Target, the poly(3-hydroxyalkanoate) depolymerase from Chitinophaga, possibly one domain of it: MIRELPVIKCLVFMTTTEIFRLLVINLSEIIPYAGDKEIDRSDMLSPLGADSIGRAILIEKTLEDLHLNVPRPEFHSATNLGELADLFYERYTATHTITVT
Starting binder, an antibody Fv given as its heavy and light variable domains: VH: EVQLVESGGGVVQPGRSLRLSCAASEFTFSSYLMHWVRQAPGKGLEWVALIFADGEIKYYADSVKGRFTISRDNSKNTLYLQMNSLRAEDTAVYYCARDLEIEGSYKFTMDVWGQGTTVTVSS VL: EIVMTQSPAFMSATPGDKVNISCKASQDISSAVNWYQQKPGEAAIFIIQEATNRVPGISPRFSGSGYGTDFTLTINNIESEDAAYYFCLQNILLPLTFGGGTKVEIK

This is the structural model for those sequences.
Amino acid sequence: MIRELPVIKCLVFMTTTEIFRLLVINLSEIIPYAGDKEIDRSDMLSPLGADSIGRAILIEKTLEDLHLNVPRPEFHSATNLGELADLFYERYTATHTITVT
Amino acid sequence: EVQLVESGGGVVQPGRSLRLSCAASEFTFSSYLMHWVRQAPGKGLEWVALIFADGEIKYYADSVKGRFTISRDNSKNTLYLQMNSLRAEDTAVYYCARDLEIEGSYKFTMDVWGQGTTVTVSS
Amino acid sequence: EIVMTQSPAFMSATPGDKVNISCKASQDISSAVNWYQQKPGEAAIFIIQEATNRVPGISPRFSGSGYGTDFTLTINNIESEDAAYYFCLQNILLPLTFGGGTKVEIK
Repeated sequence: MIRELPVIKCLVFMTTTEIFRLLVINLSEIIPYAGDKEIDRSDMLSPLGADSIGRAILIEKTLEDLHLNVPRPEFHSATNLGELADLFYERYTATHTITVT
Repeated sequence: EVQLVESGGGVVQPGRSLRLSCAASEFTFSSYLMHWVRQAPGKGLEWVALIFADGEIKYYADSVKGRFTISRDNSKNTLYLQMNSLRAEDTAVYYCARDLEIEGSYKFTMDVWGQGTTVTVSS
Repeated sequence: EIVMTQSPAFMSATPGDKVNISCKASQDISSAVNWYQQKPGEAAIFIIQEATNRVPGISPRFSGSGYGTDFTLTINNIESEDAAYYFCLQNILLPLTFGGGTKVEIK
């Protein structure tokens, strides 16, 4: 056996809420939106005005911000911003977790 | 009680550099997004920069972008602002502020502020 | 960027007065305004969250109102300890932006 049962020591400081905040900041650089509509986790990109190119730019920018080397198609299953944040959080923690033995 | 204490202010000539520190105590510093805000004499407040909890993700006001660098050392509970190429218009009191995380919200809430440190840039 | 226009810039009040401070946003920001109190040489104190919600521990003499673009901080039965600089902040879009502030003096 190369590795024993992992004892995972998380060195992650980012939360799902912080990743959600990052997503909204990146989205605001891609599309203008008015403050009369608060953005929350249930919002979908298309109704907010992001087409398929905008979605790809959002995902690439966020991958860059989080230093993730993950193919964009892995994020295609997300139906709203909250699910997108959850997928980013999952990949972020997998990348930044150190196994301690 | 939650405290933030800024230091490192002073009088410097234009073009010089200065590094500000913000010492945090009585909370888990590494869990919070942090801000720098400044107020020039006789003027309103201006947001300067923010840094996410991981210390990697940063945003700046256009007026300081390329000249100022926000950073943090989570092991020392300290926030920093490196100010290069200082200009007369950078003269201000500089405050650090903690951002309260609200679950499911993208909004920013500067809930605790320091007392400020004064930077004077004059020839 | 969202411009926050605050008025008045200065006011003088007598103990017991009711004081209103206005903050107007350049675009609809729903309830995304926070209010702060700052005394000279001191840290700013967070007093009203999201236009209307008083921060725990803040005197019930302080209240906030408004939605959309027009917001008001009200200080009822003002006391000498309320002499301070008051300012609003929009908290939803970077760069975060502040109102110009209101200096309140007590006679």

Residues are numbered sequentially along each chain shown. H: and L: mark the binder's heavy and light chains; residues without a prefix belong to the target. Nothing described here was made or tested in the laboratory: structures and binding effects alike are computed.

The site combined a loop around Phe13 and Met14, a helix carrying Glu18, Arg21, Leu22 and Ile25, and a second loop with Asp36 and Glu38. It was therefore greasy in places and charged in others. In the starting model, H:Phe52 and H:Ile57 covered the hydrophobic face near Met14 and Leu22, while H:Tyr106 lay against Phe20, Arg21, Val24 and Ile39. H:Asp99 formed a salt bridge with Arg21, and H:Lys107 formed one with Glu38. The light chain added smaller contacts around Asp36 and Glu38. This was the first current lead.

The first design combined H:tyrosine 106 to lysine, in the third heavy loop, with L:aspartate 28 to lysine, in the first light loop. The modelled interface deteriorated sharply, and the lead stood. H:Lys106 still touched Phe20, Val24 and Ile39 but lost Arg21, perhaps because like charges repel. L:Lys28 kept only marginal contact near Asp36, where L:Asp28 had made a backbone hydrogen bond. The pair cannot be separated.

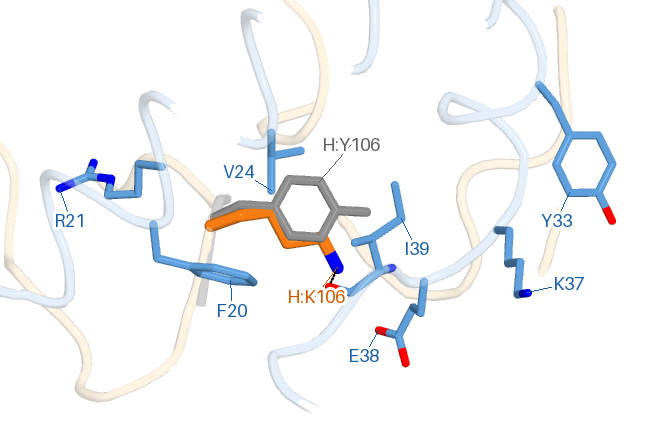
H:tyrosine 106 to lysine near Phe20, Arg21, Val24 and Ile39, with the old side chain gray, the new one orange and the target blue. Each close-up shows one of several predicted models, with close polar atoms joined by dashes; some don't hold up in repeat predictions, and the text doesn't count them.

Next came H:phenylalanine 52 to tyrosine, in the second heavy loop, and H:glycine 104 to histidine, in the third. The calculation strongly disfavored the pair, which was dropped. H:Phe52 had rested on Met14, Glu18, Arg21, Leu22 and Ile25; H:Gly104 had only grazed Thr17, Phe20 and Arg41. The variant's placement was too uncertain to read new contacts. One possible reason is that histidine's bulk did not fit where glycine had been.

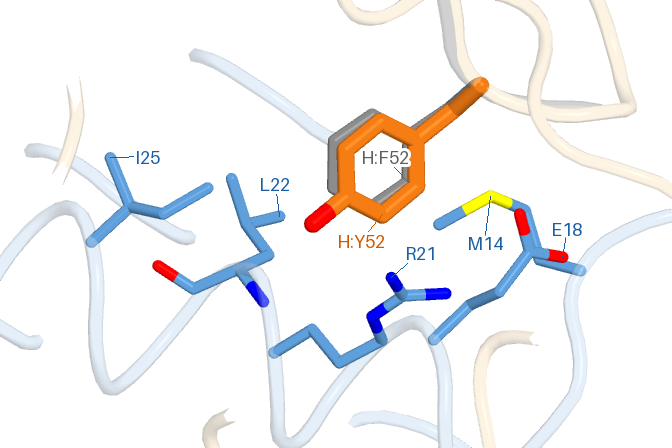
H:phenylalanine 52 to tyrosine, laid onto the earlier pose beside Met14, Glu18, Arg21, Leu22 and Ile25.

Another design carried H:serine 30 to arginine, in the first heavy loop, and H:glutamate 101 to serine, in the third. This was predicted to be severely damaging, so neither mutation was kept. H:Ser30 had touched Phe13. H:Glu101 had hydrogen-bonded to Thr15 and touched Thr17, but its negative charge also sat close to Glu18. Serine would remove that clash of charges, so charge at 101 does not explain the loss, and no reliable pose offered another answer.

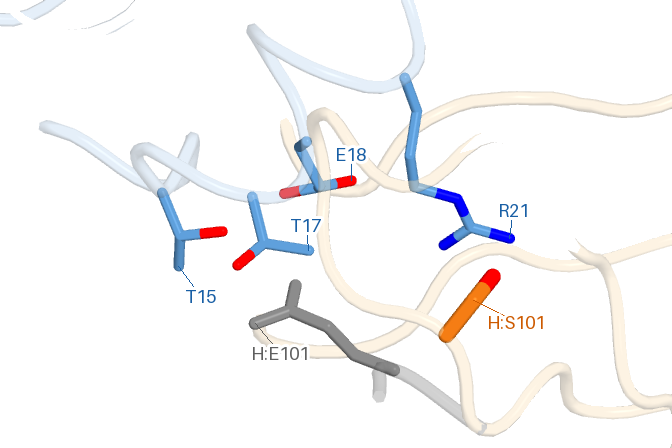
H:glutamate 101 to serine, laid onto the earlier pose near Thr15, Thr17, Glu18 and Arg21.

H:phenylalanine 52 to histidine was then paired with H:phenylalanine 108 to serine, in the third heavy loop. The modelled interface again became far worse, and the lead was unchanged. Before the change, H:Phe52 covered the Met14 and Leu22 region and H:Phe108 lay on Arg21 and Ile25. The new arrangement could not be trusted in detail, but both replacements are more polar, which probably suits these greasy surroundings poorly.

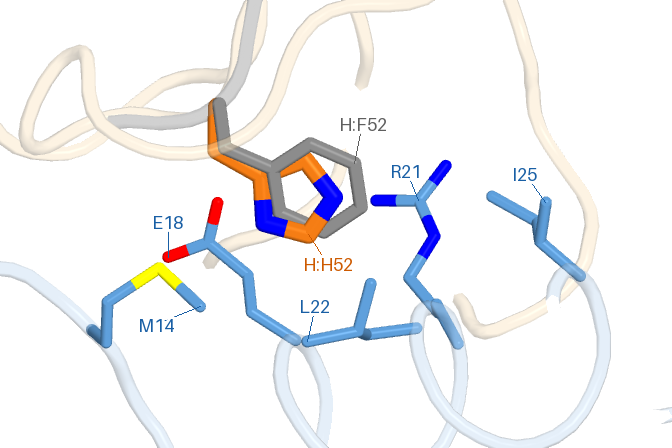
H:phenylalanine 52 to histidine, laid onto the earlier pose beside Met14, Glu18, Arg21, Leu22 and Ile25.

The following design changed H:tyrosine 59 to leucine, in the second heavy loop, and H:tyrosine 106 to aspartate. It was heavily disfavored by the calculation and set aside. H:Tyr59 had contacted Ile25, and H:Tyr106 had spanned Phe20, Arg21, Val24 and Ile39. Aspartate could in principle attract Arg21, but it is small and charged, so it probably filled the hydrophobic part of this patch badly. The binder's new placement was unclear.

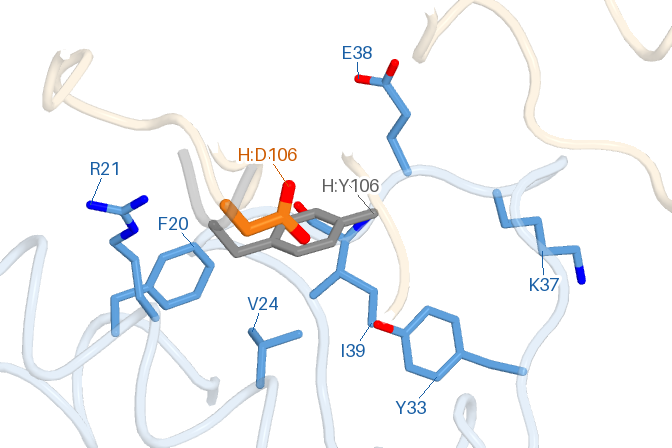
H:tyrosine 106 to aspartate, laid onto the earlier pose near Phe20, Arg21, Val24 and Ile39.

Two light-chain mutations were made together: L:serine 31 to glycine, in the first loop, and L:isoleucine 92 to valine, in the third. The prediction was much poorer than for the lead, which remained in place. L:Ser31 had made only slight contact with Glu38, and L:Ile92 had sat at the margin by Tyr33 and Gly35. Such modest contacts do not explain so large a loss, and the model gave no dependable new pose.

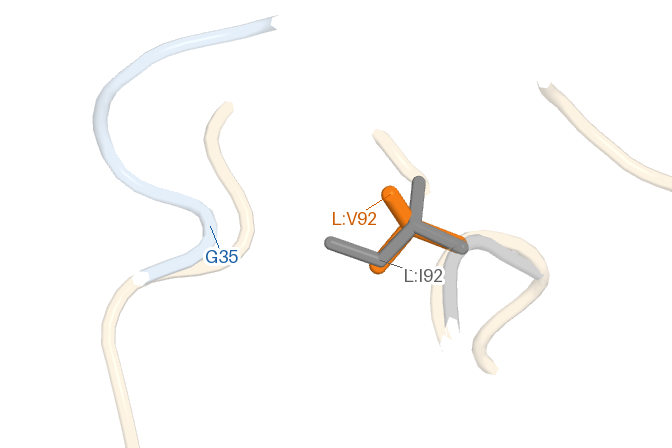
L:isoleucine 92 to valine, laid onto the earlier pose beside Gly35.

H:leucine 33 to glutamate, in the first heavy loop, was tried with H:lysine 107 to tyrosine, in the third. Together they were predicted to be strongly damaging and were not carried forward. H:Leu33 had made marginal contact with Glu18 and Arg21. H:Lys107 had done more, with a salt bridge to Glu38 and a backbone hydrogen bond to Arg21. Tyrosine cannot supply the positive charge facing Glu38, a likely part of the problem, though the pose was unresolved.

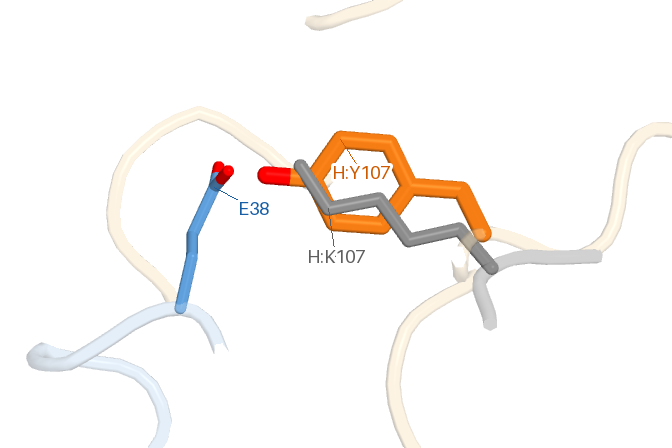
H:lysine 107 to tyrosine, laid onto the earlier pose beside Glu38.

Position 107 changed again, H:lysine 107 to asparagine, alongside L:aspartate 28 to arginine. The modelled interface deteriorated markedly, leaving the lead as it was. Asparagine is polar but uncharged, so the salt bridge to Glu38 could not survive. L:Asp28 had held the backbone of Asp36 through its own backbone. What replaced these contacts could not be read from the model, and the two effects remain tangled.

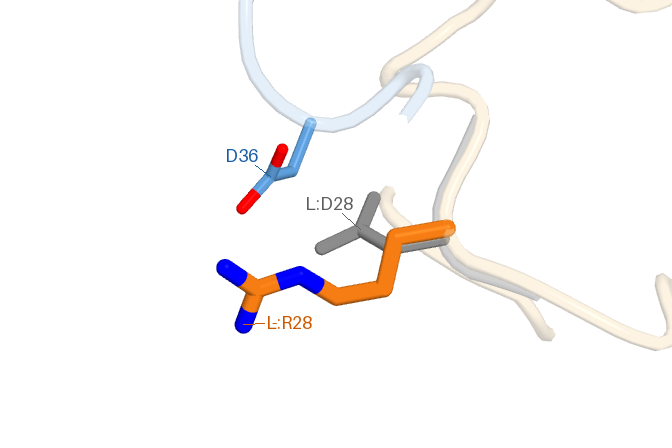
L:aspartate 28 to arginine, laid onto the earlier pose beside Asp36.

The next design joined H:alanine 53 to arginine, in the second heavy loop, with H:phenylalanine 108 to tryptophan. The modelled interface improved, and both mutations were carried into a new current lead. H:Ala53 had touched Phe13 and formed a backbone hydrogen bond to Glu18. H:Arg53 kept that bond, added a salt bridge to Glu18 and reached Val12, though it gave up Phe13. H:Trp108 stayed on Arg21 and Ile25, as phenylalanine had. The new charge pair may have helped, but tryptophan's share is unknown.

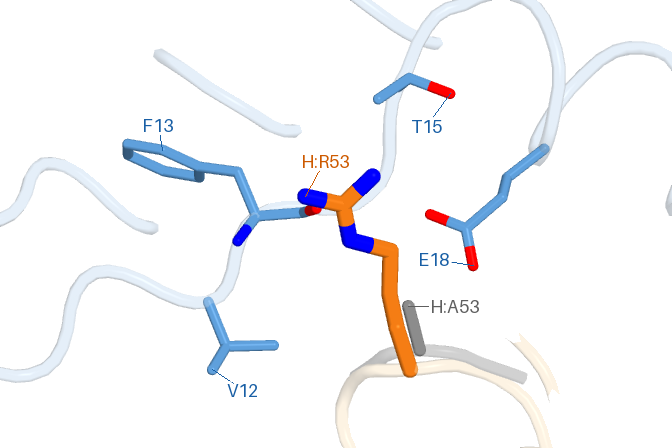
H:alanine 53 to arginine beside Val12, Phe13, Thr15 and Glu18.

On that lead, H:serine 31 to aspartate, in the first heavy loop, accompanied H:glutamate 101 to proline. The pair was predicted to be tolerated, with no clear change, so it was not adopted. Position 31 had no steady target contact before or after. H:Pro101 lost the hydrogen bond to Thr15 and the contact with Thr17, but it also removed a negative charge near Glu18. Those effects may have offset each other.

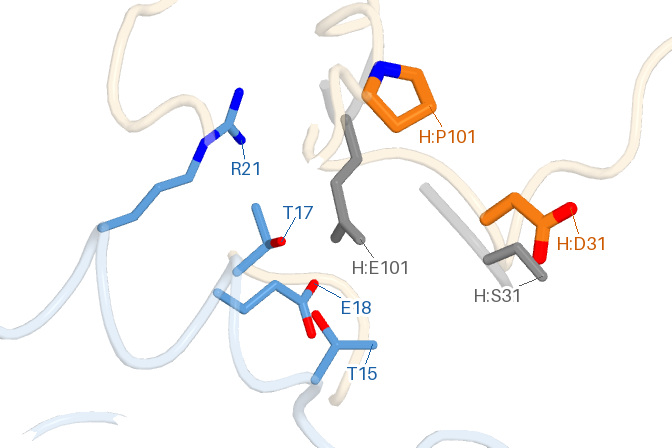
H:glutamate 101 to proline and H:serine 31 to aspartate, with Thr15, Thr17, Glu18 and Arg21.

H:leucine 33 to glutamine was combined with H:glutamate 56 to lysine, in the second heavy loop. The calculation favored this design over the lead, and both mutations were retained. H:Leu33 had touched Glu18; H:Gln33 made hydrogen bonds to both Glu18 and Arg21. A neutral polar side chain plausibly suits this charged pair. Position 56 had no steady contact either way, so any contribution from H:Lys56 is unexplained. Elsewhere, L:Gln27 gained a hydrogen bond to Asp36, while H:Phe52 lost Ile25.

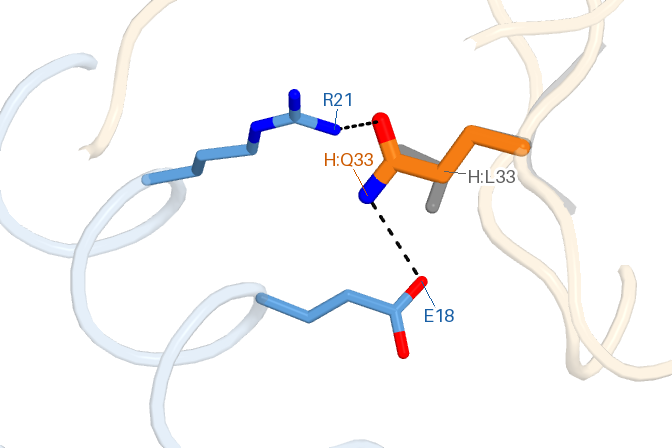
H:leucine 33 to glutamine beside Glu18 and Arg21.

H:glutamate 101 to aspartate followed, together with L:serine 31 to asparagine. This was predicted to be very damaging, and the lead held. H:Asp101 lost steady contact with Thr15 and Thr17, and neighboring H:Gln33 and H:Tyr106 lost some of their hold on Arg21. Aspartate is shorter but still negative, so it may have surrendered the contacts without relieving the charge near Glu18. L:Asn31 made no steady contact, and its effect was not isolated.

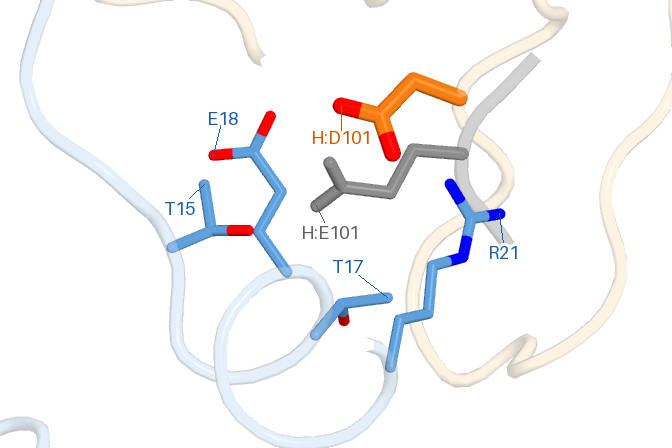
H:glutamate 101 to aspartate near Thr15, Thr17, Glu18 and Arg21.

Another design placed H:glutamine 33 to aspartate with H:serine 105 to glycine, in the third heavy loop. The calculation disfavored it by a wide margin, and glutamine and serine stayed. H:Gln33 had hydrogen-bonded to Glu18 and Arg21, whereas H:Ser105 had only skirted Thr17, Phe20 and Arg21. Aspartate could set a negative charge against Glu18, a plausible penalty even with Arg21 nearby. The pose was too uncertain to confirm this.

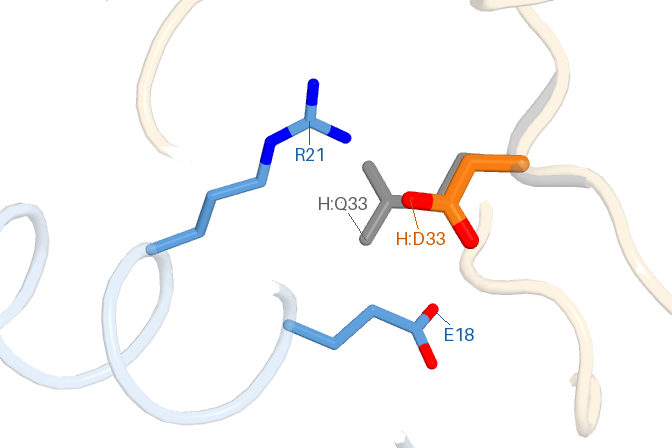
H:glutamine 33 to aspartate, laid onto the earlier pose beside Glu18 and Arg21.

H:phenylalanine 52 to methionine was tested with L:aspartate 28 to glutamate. The modelled interface worsened greatly, so neither was accepted. In the lead, H:Phe52 rested on Met14 and Glu18, while L:Asp28 made only slight contact near Asp36 and Lys37. Methionine is hydrophobic but lacks an aromatic ring, which may matter here. The light-chain change could also have contributed, and no firm pose separated them.

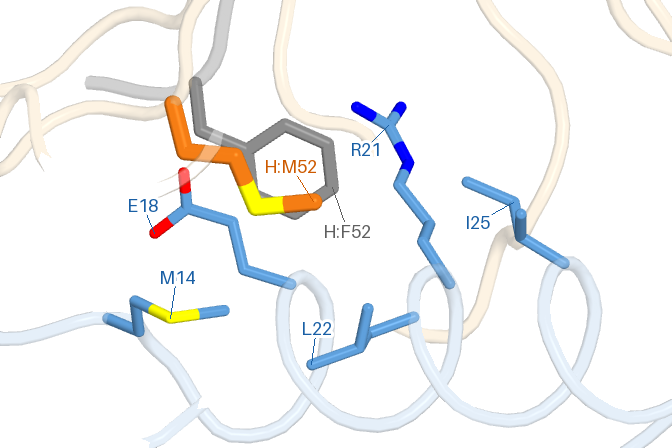
H:phenylalanine 52 to methionine near Met14, Glu18, Arg21, Leu22 and Ile25.

The next pair was H:arginine 53 to glycine and H:glycine 104 to arginine. It was predicted to be far inferior to the lead and was rejected. H:Arg53 had supplied the salt bridge to Glu18 and contact with Val12; glycine has no side chain to do either. H:Gly104 had lain lightly against Thr17, Phe20 and Arg41. Losing the charge pair is a reasonable explanation, but the bulky new arginine may also have done harm.

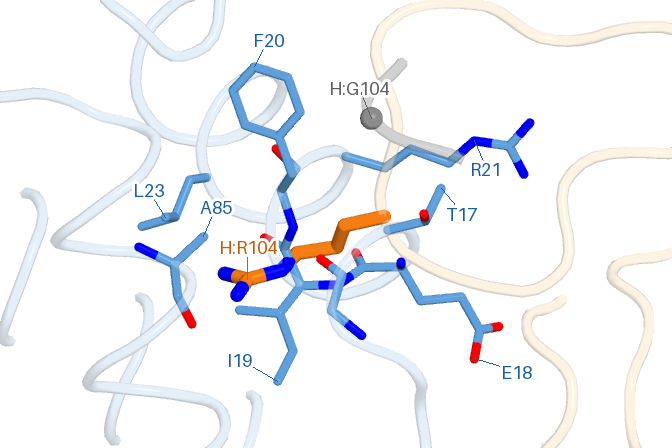
H:glycine 104 to arginine, laid onto the earlier pose near Thr17, Phe20 and Arg21.

H:isoleucine 57 to arginine, in the second heavy loop, was joined by H:serine 105 to threonine. The predicted result was a large deterioration, and the lead continued unchanged. H:Ile57 had sat against Met14 and Leu22, a setting where a charged side chain is likely to be a poor substitute. H:Ser105 had been peripheral. Without a trustworthy new pose, the cost could not be divided between them.

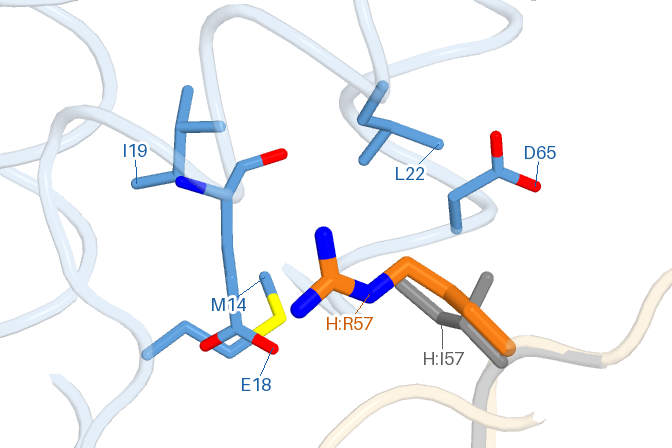
H:isoleucine 57 to arginine, laid onto the earlier pose near Met14, Glu18, Leu22 and Asp65.

H:lysine 58 to glutamine, also in the second heavy loop, was combined with H:glutamate 101 to proline. This design was predicted to be advantageous, and both mutations entered the current lead. H:Pro101 kept contact with Thr17 but gave up Thr15, while removing the negative charge near Glu18, which may have helped. H:Gln33 lost its hydrogen bond to Glu18, and H:Asp54 gained contact with Val12. Position 58 touched nothing steadily before or after, so its role is open.

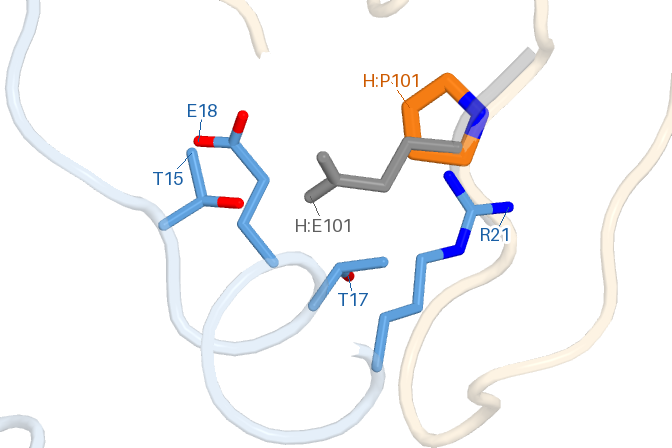
H:glutamate 101 to proline near Thr15, Thr17, Glu18 and Arg21.

H:tyrosine 59 to lysine was then paired with H:isoleucine 102 to leucine, in the third heavy loop. The modelled interface became much worse, and the lead was kept. H:Tyr59 had lain on Ile25, where lysine's charge is probably less suitable than an aromatic ring. H:Ile102 had only brushed Thr17. The uncertain pose left the contribution of leucine unknown.

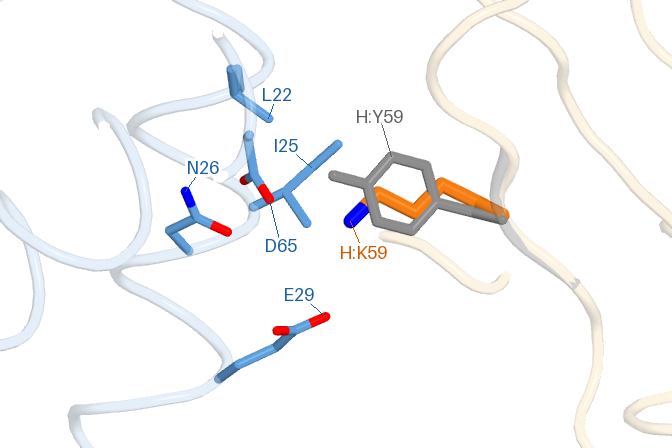
H:tyrosine 59 to lysine, laid onto the earlier pose near Leu22, Ile25, Asn26 and Glu29.

The best design overall was therefore the one that added H:Gln58 and H:Pro101 to H:Arg53, H:Trp108, H:Gln33 and H:Lys56. It was predicted to be far better than the starting binder, with a confidently modelled interface.

Final binder, heavy and light variable domains: VH: EVQLVESGGGVVQPGRSLRLSCAASEFTFSSYQMHWVRQAPGKGLEWVALIFRDGKIQYYADSVKGRFTISRDNSKNTLYLQMNSLRAEDTAVYYCARDLPIEGSYKWTMDVWGQGTTVTVSS VL: EIVMTQSPAFMSATPGDKVNISCKASQDISSAVNWYQQKPGEAAIFIIQEATNRVPGISPRFSGSGYGTDFTLTINNIESEDAAYYFCLQNILLPLTFGGGTKVEIK

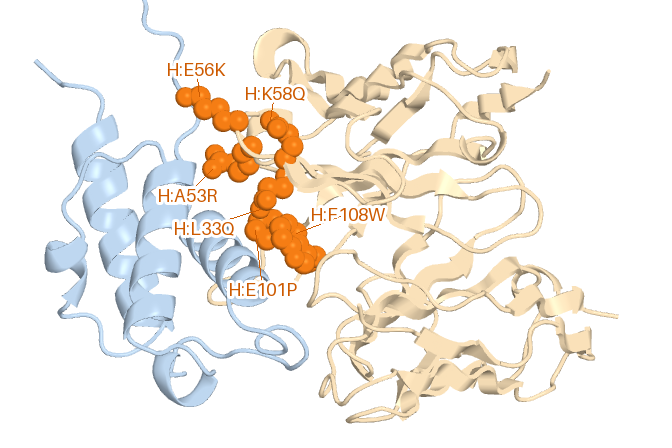
The whole final complex, with the target pale blue, the binder pale orange and the side chains changed from the start as orange spheres.

The predictions favor a binder that matches this site's mixture of greasy and charged surfaces. Near Met14, Leu22 and Ile25, they favor keeping H:Phe52, H:Ile57 and H:Tyr59; every replacement tried there fell in a failing pair. H:Tyr106 merits the same care, since neither lysine nor aspartate was a successful substitute beside Phe20, Val24 and Ile39. At 108, a large aromatic is the safer choice: tryptophan came with an improvement, serine with a loss.

For the charged residues, the calculations favor arginine at H:53 facing Glu18, lysine at H:107 facing Glu38, and neutral glutamine at H:33 between Glu18 and Arg21. Acidic side chains at H:33 are best avoided. H:Asp99, never varied, kept its salt bridge to Arg21. Proline at H:101 was neutral in one pairing and favorable in another, whereas serine and aspartate appeared only in damaging pairs. Bulk at H:104 and changes at L:28 or L:31 also look risky, but all came with other mutations, so testing them singly would be the best next step.